# Antibody substitutions against a bacterial NIL domain

The target was a bacterial NIL domain-containing protein: MARMRVRLTFPSELVQQPIIYRLVKDFDIVPNIRRADVRADHGWMVLELEAAEDGLERGVAWLKTQGVTVDPIERDVVLP

The starting Fv, with heavy (HC) and light (LC) chains each numbered sequentially, was: VH: QVQLQESGAEVMKPGASVKISCKATGYTFTNLIMEWVKQRPGHGLEWIGEIKVSKGTTYYNEKFKGKATFTADTSSNTAYMQLSSLTSEDSAVYYCARNSGLAFYWGQGTTLTVSS VL: DIELTQSPATLSVTPGDSVSLSCRASQSVYRNLHWYQQKSHESPRLLIKYISQLESGIPSRFSGSGSGTDFTLSINSVETEDFGMYFCQQTLSEPTTFGGGTKLEIK

Every structure and outcome here was computed, and no affinity was measured.

## Mutant 1

We begin with LC Tyr50Lys and LC Leu92Ile. LC Tyr50, in CDR-L2, hydrogen-bonded to the target's Trp62 and lay against Trp62 and Thr65. LC Leu92, in CDR-L3, touched target Gln17, and its backbone hydrogen-bonded to Arg22.

The pair was predicted to be severely damaging, and the starting design remained the incumbent. No reliable binding pose emerged. Losing an aromatic partner for Trp62 may have mattered, though either substitution could have been responsible.

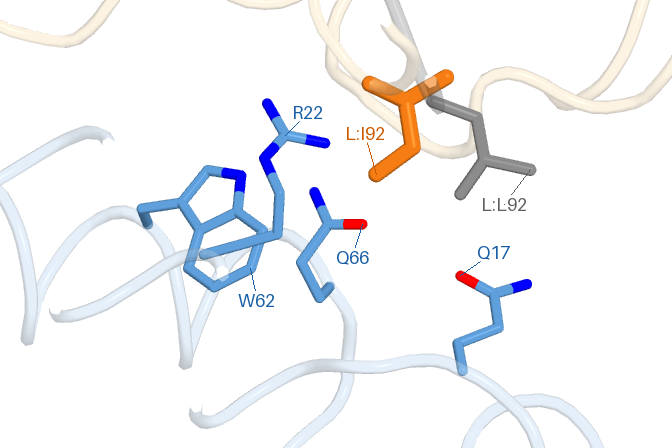
LC Leu92Ile near Gln17, Arg22, Trp62 and Gln66, with the old side chain gray, the new one orange and target residues blue. Throughout, dashed lines are the polar contacts of just the one model drawn; some don't hold up in repeat predictions, and the text doesn't count them.

## Mutant 2

Next came HC Phe29Tyr, at a CDR-H1 position without lasting target contact, and LC Leu92Trp, beside target Gln17 and Arg22.

Predicted binding improved, making this the incumbent. HC Tyr29 rested against Asp54 and Arg58, while LC Trp92 kept the leucine's contacts and reached Ile19, although LC Glu94 lost its salt bridge to Arg22. Both larger rings probably covered more surface, but their contributions could not be separated.

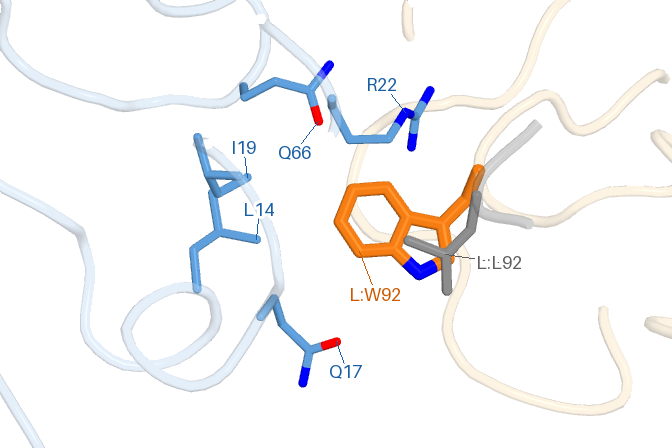
LC Leu92Trp with target Leu14, Gln17, Ile19 and Arg22.

## Mutant 3

HC Leu102Gly removed a CDR-H3 side chain that lay against target Arg58 and Ala61.

The modelled interaction became far weaker, with no trustworthy pose, and mutant 2 stayed. Glycine offers no side chain and loosens the backbone, so the leucine probably helped anchor this loop.

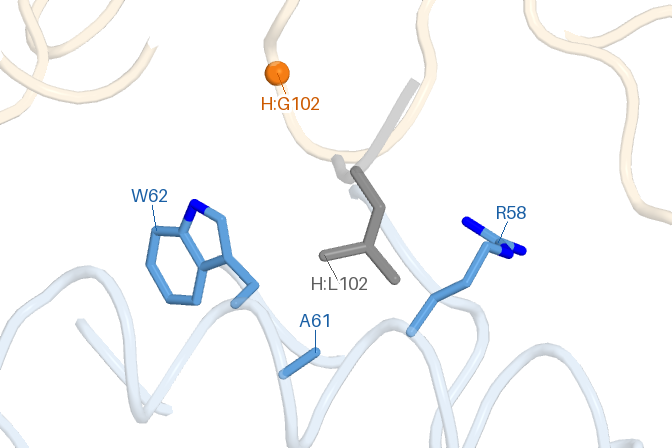
HC Leu102Gly, laid onto the earlier pose, with target Arg58, Ala61 and Trp62.

## Mutant 4

Here HC Val53Ile, HC Ser100Asp and HC Gly101Ile came together. Val53, in CDR-H2, had no regular target contact. In CDR-H3, the Ser100 backbone hydrogen-bonded to target Arg58, and Gly101 grazed Phe27.

This mutant outperformed the incumbent in silico and replaced it. HC Asp100 formed a salt bridge with Arg58, and HC Ile101 settled against Phe27, Arg58, Ala61, Trp62 and Thr65. HC Ile53 stayed clear of the target. Charge pairing and the filling of a largely nonpolar patch plausibly both helped.

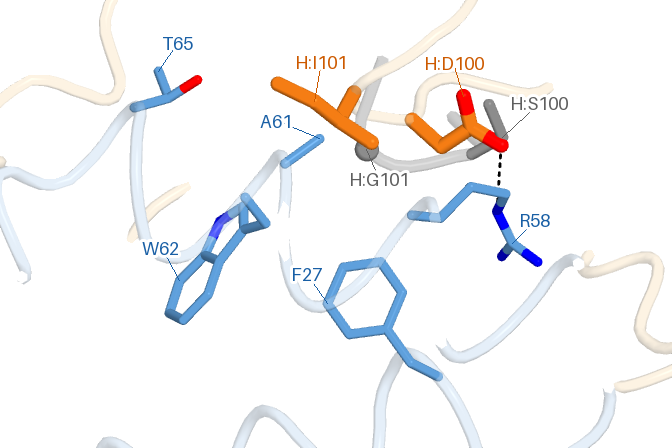
HC Gly101Ile and HC Ser100Asp with target Phe27, Arg58, Ala61, Trp62 and Thr65.

## Mutant 5

HC Ala103Val enlarged a CDR-H3 residue that had no persistent contact with the target.

The substitution was predicted to be advantageous and was carried forward. Valine made no steady contact either, but neighbouring HC Leu102 moved from Arg58 to Asp26 and Trp62, and HC Lys52 gained packing against Asp28. The benefit was presumably indirect, perhaps through the shape of the loop.

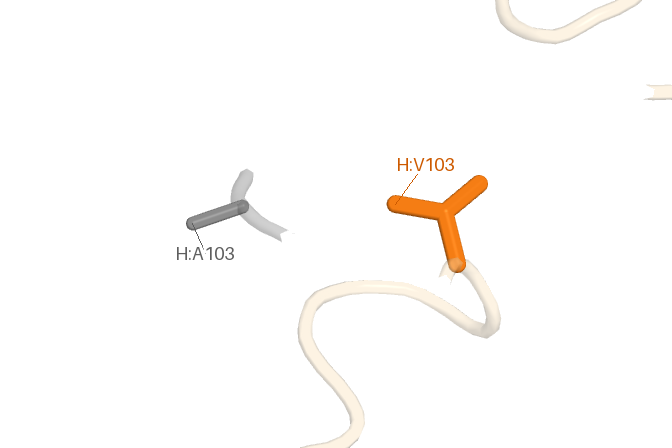
HC Ala103Val, with the old binder laid onto the new pose and no target residue near enough to draw.

## Mutant 6

HC Leu102Gly returned, now with LC Tyr30Thr. The leucine touched target Asp26 and Trp62. The CDR-L1 tyrosine covered Glu13, Leu14 and Gln17, hydrogen-bonding to the last.

Predicted binding fell sharply, so mutant 5 held. The glycine lost hold of the target, and the threonine only brushed Leu14 and Gln66. Since HC Leu102Gly alone had been damaging, the threonine's share remained uncertain.

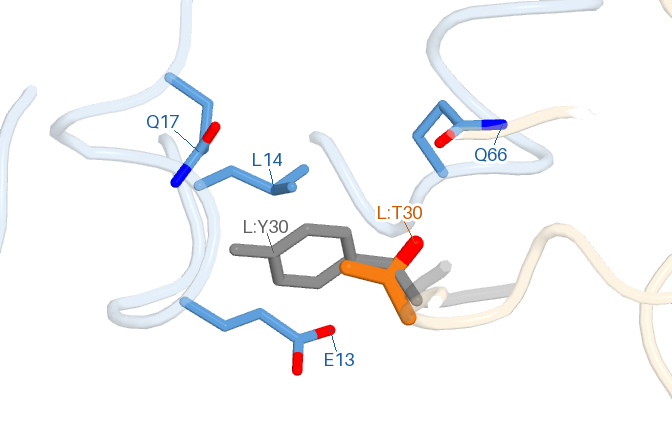
LC Tyr30Thr with target Glu13, Leu14, Gln17 and Gln66.

## Mutant 7

We turn to LC Arg31Lys and LC Thr91Val. The CDR-L1 arginine leaned on target Gln66, and the CDR-L3 threonine's backbone hydrogen-bonded to Arg22.

Predicted binding was essentially unchanged, and the incumbent stayed. LC Lys31 merely skimmed Thr65, while LC Val91 kept the backbone bond, which needs no side-chain hydroxyl. Neither original side chain seemed critical.

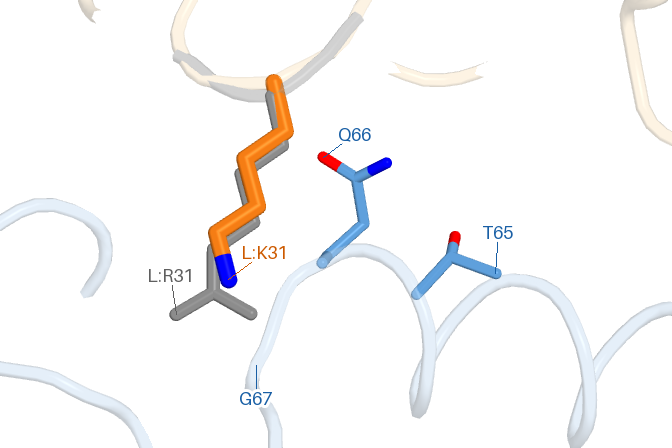
LC Arg31Lys with target Thr65, Gln66 and Gly67.

## Mutant 8

HC Ile101Gly and LC Trp92Leu restored two starting residues. The isoleucine had contacted target Arg58 and Trp62, and the tryptophan Gln17, Ile19 and, through its backbone, Arg22.

This mutant badly underperformed in silico and was dropped. HC Gly101 made only glancing contacts, and LC Leu92 retained just the backbone bond. New hydrogen bonds elsewhere apparently could not offset the lost nonpolar packing.

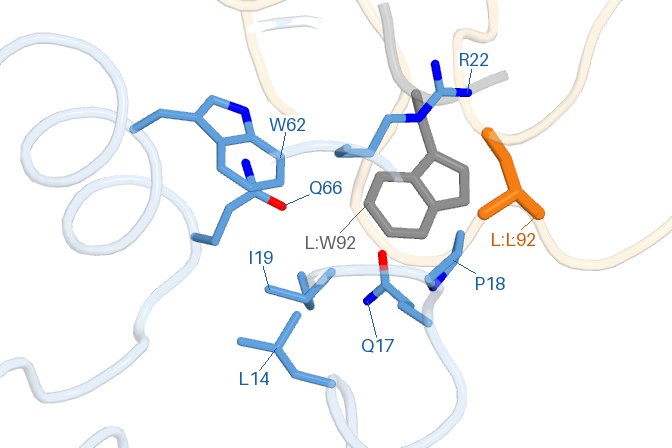
LC Trp92Leu with target Gln17, Ile19 and Arg22.

## Mutant 9

LC Arg31His again replaced the side chain resting on target Gln66.

The substitution was predicted to be tolerated, without displacing the incumbent. Histidine only fleetingly met Glu13, Thr65 and Gln66. Together with the lysine result, this suggested that the arginine's packing contributed little.

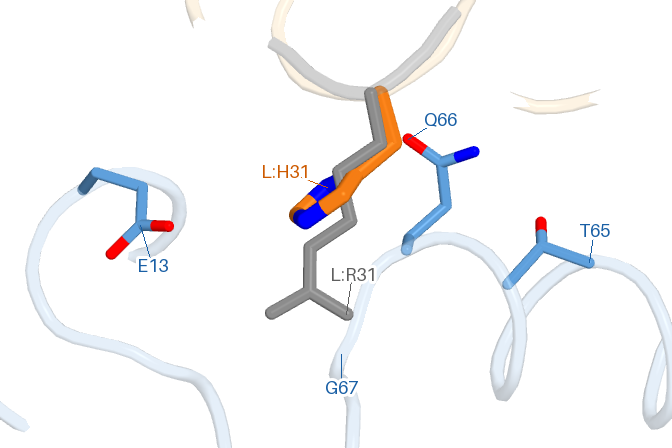
LC Arg31His with target Glu13, Thr65 and Gln66.

## Mutant 10

This mutant combined HC Asp100Ser, HC Val103Asp and LC Glu94Gln. HC Asp100 had a salt bridge to target Arg58, HC Val103 had no stable contact, and LC Glu94, in CDR-L3, paired with Lys25.

Predicted binding was reduced, and mutant 5 remained. HC Ser100 lost contact, HC Asp103 took over the bridge to Arg58, and LC Gln94 held Lys25 by a hydrogen bond. The relocated bridge perhaps could not compensate for losing the valine and the charge beside Lys25.

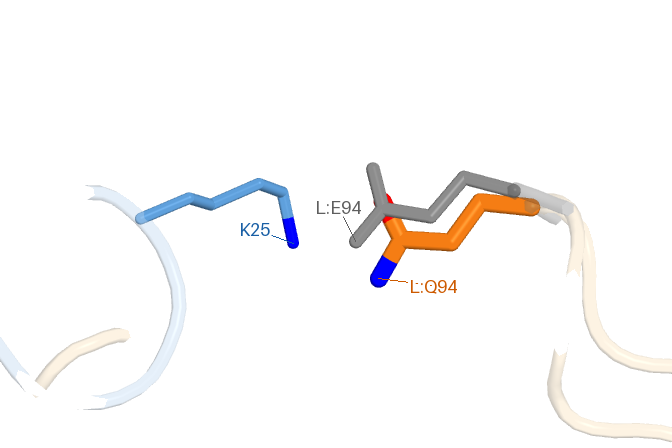
LC Glu94Gln with target Lys25.

## Mutant 11

LC Arg31Asn, beside target Gln66, accompanied LC Glu94Arg, which reversed the charge paired with Lys25.

The modelled interaction weakened greatly, and both were discarded. LC Asn31 hydrogen-bonded to Gln66 and the Thr65 backbone, and LC Arg94 paired with Asp26. Lys25, however, lost its salt bridges to both LC 94 and HC Glu50. Given the earlier tolerance at LC 31, the charge reversal was the likelier cause.

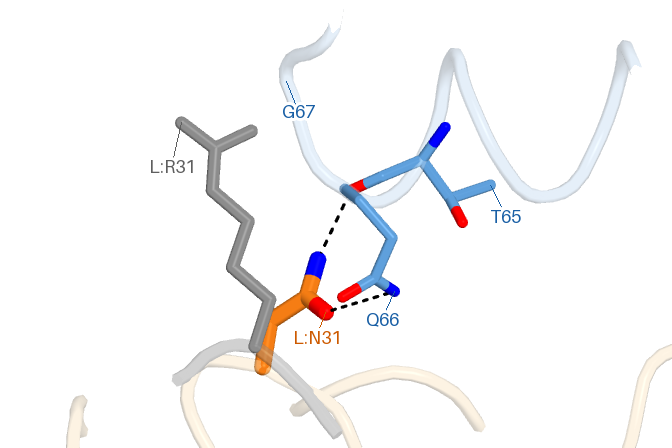
LC Arg31Asn with target Thr65, Gln66 and Gly67.

## Mutant 12

Back in CDR-H3, HC Asp100Pro replaced the salt-bridge partner of target Arg58, and HC Ile101Arg the residue against Arg58 and Trp62.

The pair was predicted to weaken binding substantially, leaving the incumbent in place. Proline offered Arg58 only a backbone hydrogen bond, and the new arginine scarcely reached Ala61 and Trp62. Removing an acid and adding a positive charge beside Arg58 was probably unfavorable, as was the lost packing.

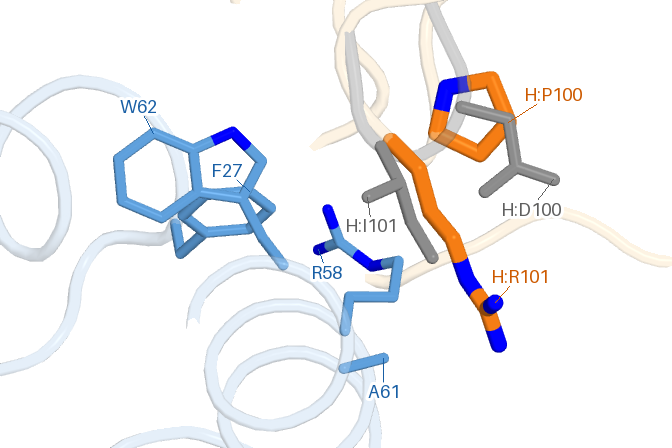
HC Ile101Arg and HC Asp100Pro with target Phe27, Arg58, Ala61 and Trp62.

## Mutant 13

Next were HC Tyr29Leu and LC Asn32Asp. The tyrosine lay against target Asp54 and Arg58, and the CDR-L1 asparagine hydrogen-bonded to Gln66.

Predicted binding dropped steeply, and the incumbent stood. Both new residues kept those partners, so the contacts did not explain the result. The lost ring or the cost of burying a new charge could have contributed.

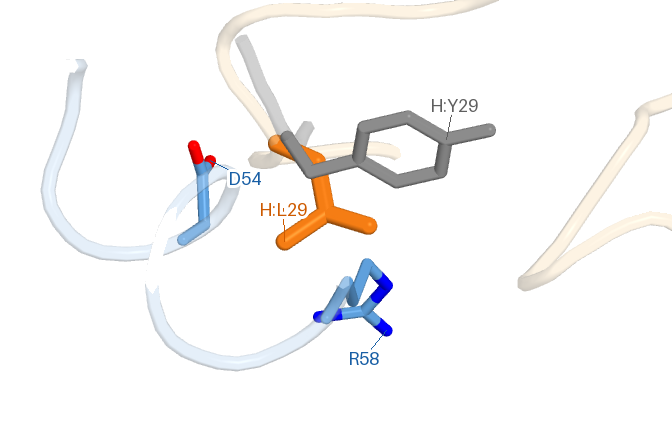
HC Tyr29Leu with target Asp54 and Arg58.

## Mutant 14

HC Thr30Tyr joined HC Ile101Glu and HC Leu102Asp. The CDR-H1 threonine touched target Ala52 and hydrogen-bonded to Asp54 through side chain and backbone. The isoleucine and leucine both met Trp62, as well as Arg58 and Asp26 respectively.

The trio was predicted to be highly damaging and was not kept. No dependable pose was found. Two acids probably suited the Trp62 patch poorly, especially near Asp26, though the bulky tyrosine may also have interfered.

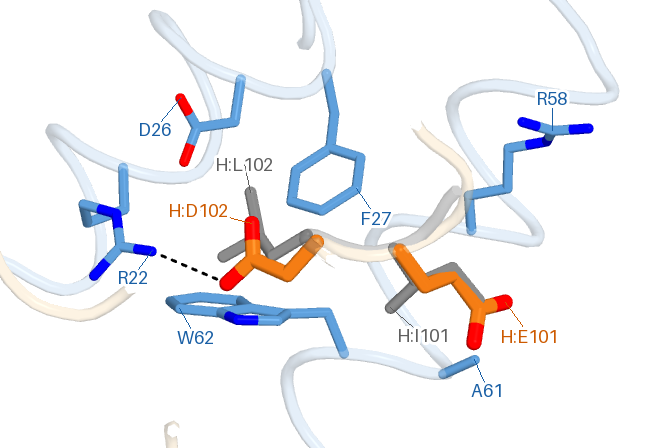
HC Leu102Asp and HC Ile101Glu with target Asp26, Phe27, Arg58 and Trp62.

## Mutant 15

LC Tyr50Leu changed only the ring lying against target Trp62 and Thr65.

It underperformed the incumbent by a wide margin in silico and was set aside. Leucine retained Thr65 but lost Trp62. As mutant 1 had hinted, this position seemed to need a broad aromatic face, and hydrophobicity alone was not enough.

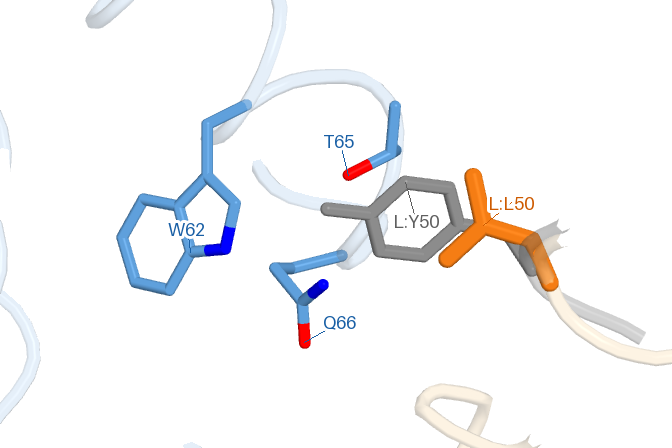
LC Tyr50Leu with target Trp62, Thr65 and Gln66.

## Mutant 16

HC Thr30Asn altered the residue that touched target Ala52 and hydrogen-bonded to Asp54.

The modelled interaction stayed about the same, as did the incumbent. Asparagine contacted both residues and kept the backbone bond to Asp54. The side-chain hydrogen bond disappeared, and so appeared dispensable.

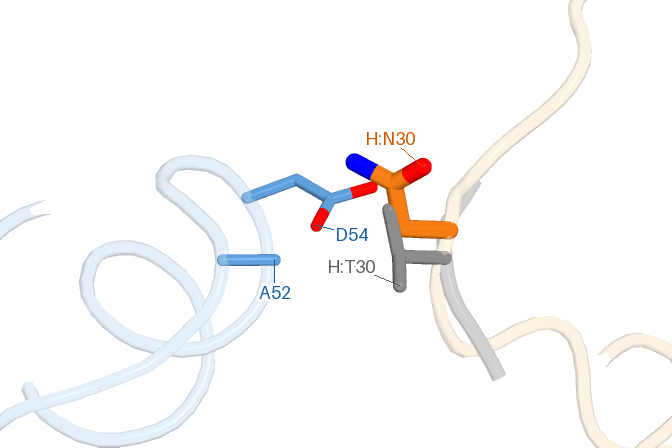
HC Thr30Asn with target Ala52 and Asp54.

## Mutant 17

HC Ile101Gly, now alone, removed the side chain against target Arg58 and Trp62.

Predicted binding was reduced, and the substitution was not retained. Glycine just brushed Phe27 and Arg58, supporting a packing role for the isoleucine. The loss was smaller than in mutant 8, suggesting that LC Trp92 also contributed.

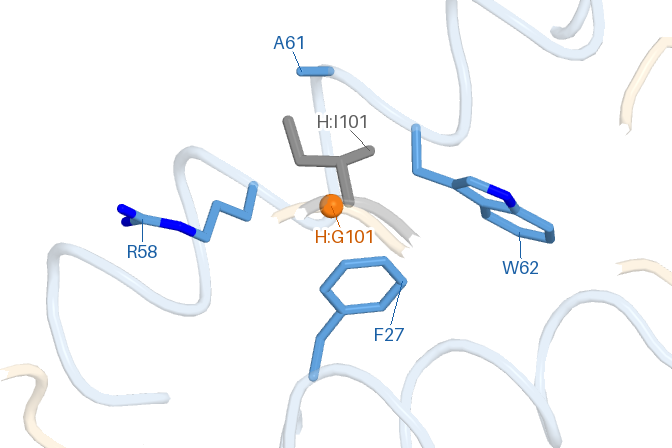
HC Ile101Gly with target Phe27, Arg58, Ala61 and Trp62.

## The best design and the target's preferences

Mutant 5 was the overall best, with a confidently modelled interface and predicted binding far better than at the start. It carried HC Phe29Tyr, HC Val53Ile, HC Ser100Asp, HC Gly101Ile, HC Ala103Val and LC Leu92Trp.

Its sequence was: VH: QVQLQESGAEVMKPGASVKISCKATGYTYTNLIMEWVKQRPGHGLEWIGEIKISKGTTYYNEKFKGKATFTADTSSNTAYMQLSSLTSEDSAVYYCARNDILVFYWGQGTTLTVSS VL: DIELTQSPATLSVTPGDSVSLSCRASQSVYRNLHWYQQKSHESPRLLIKYISQLESGIPSRFSGSGSGTDFTLSINSVETEDFGMYFCQQTWSEPTTFGGGTKLEIK

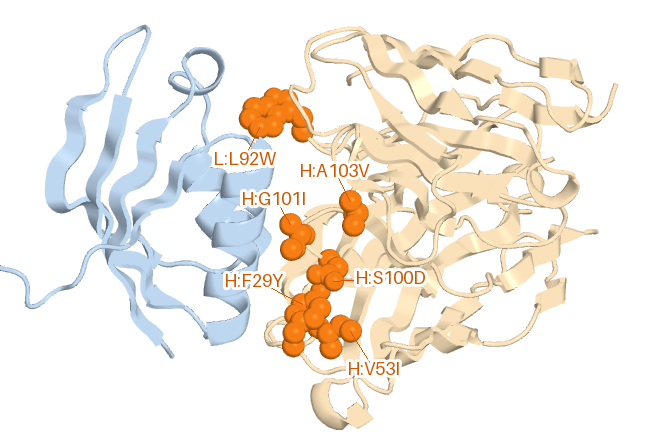
The final complex, with the target pale blue, the binder pale orange and side chains that differ from the start as orange spheres.

Above all, the predictions favored nonpolar coverage of the helical surface around target Trp62, with aliphatic side chains at HC 101 and 102 and tyrosine at LC 50. Valine at HC 103 seemed to help indirectly. With less direct evidence, they favored large rings at LC 92, LC 30 and HC 29, facing Ile19, Gln17 and Asp54 respectively.

Around this core, the preferred design matched charges: HC Asp100 with Arg58, LC Glu94 and HC Glu50 with Lys25, and HC Lys52 and HC Lys55 with Asp28, although the last three binder positions were never varied. LC 31, LC 91 and HC 30 tolerated modest changes.

The predictions argued against glycine at HC 101 or 102 and against losing the ring at LC 50. From combined substitutions, they also cautioned against charges at HC 101 or 102, an acid at LC 32, and a positive charge at LC 94 near the target's Lys25.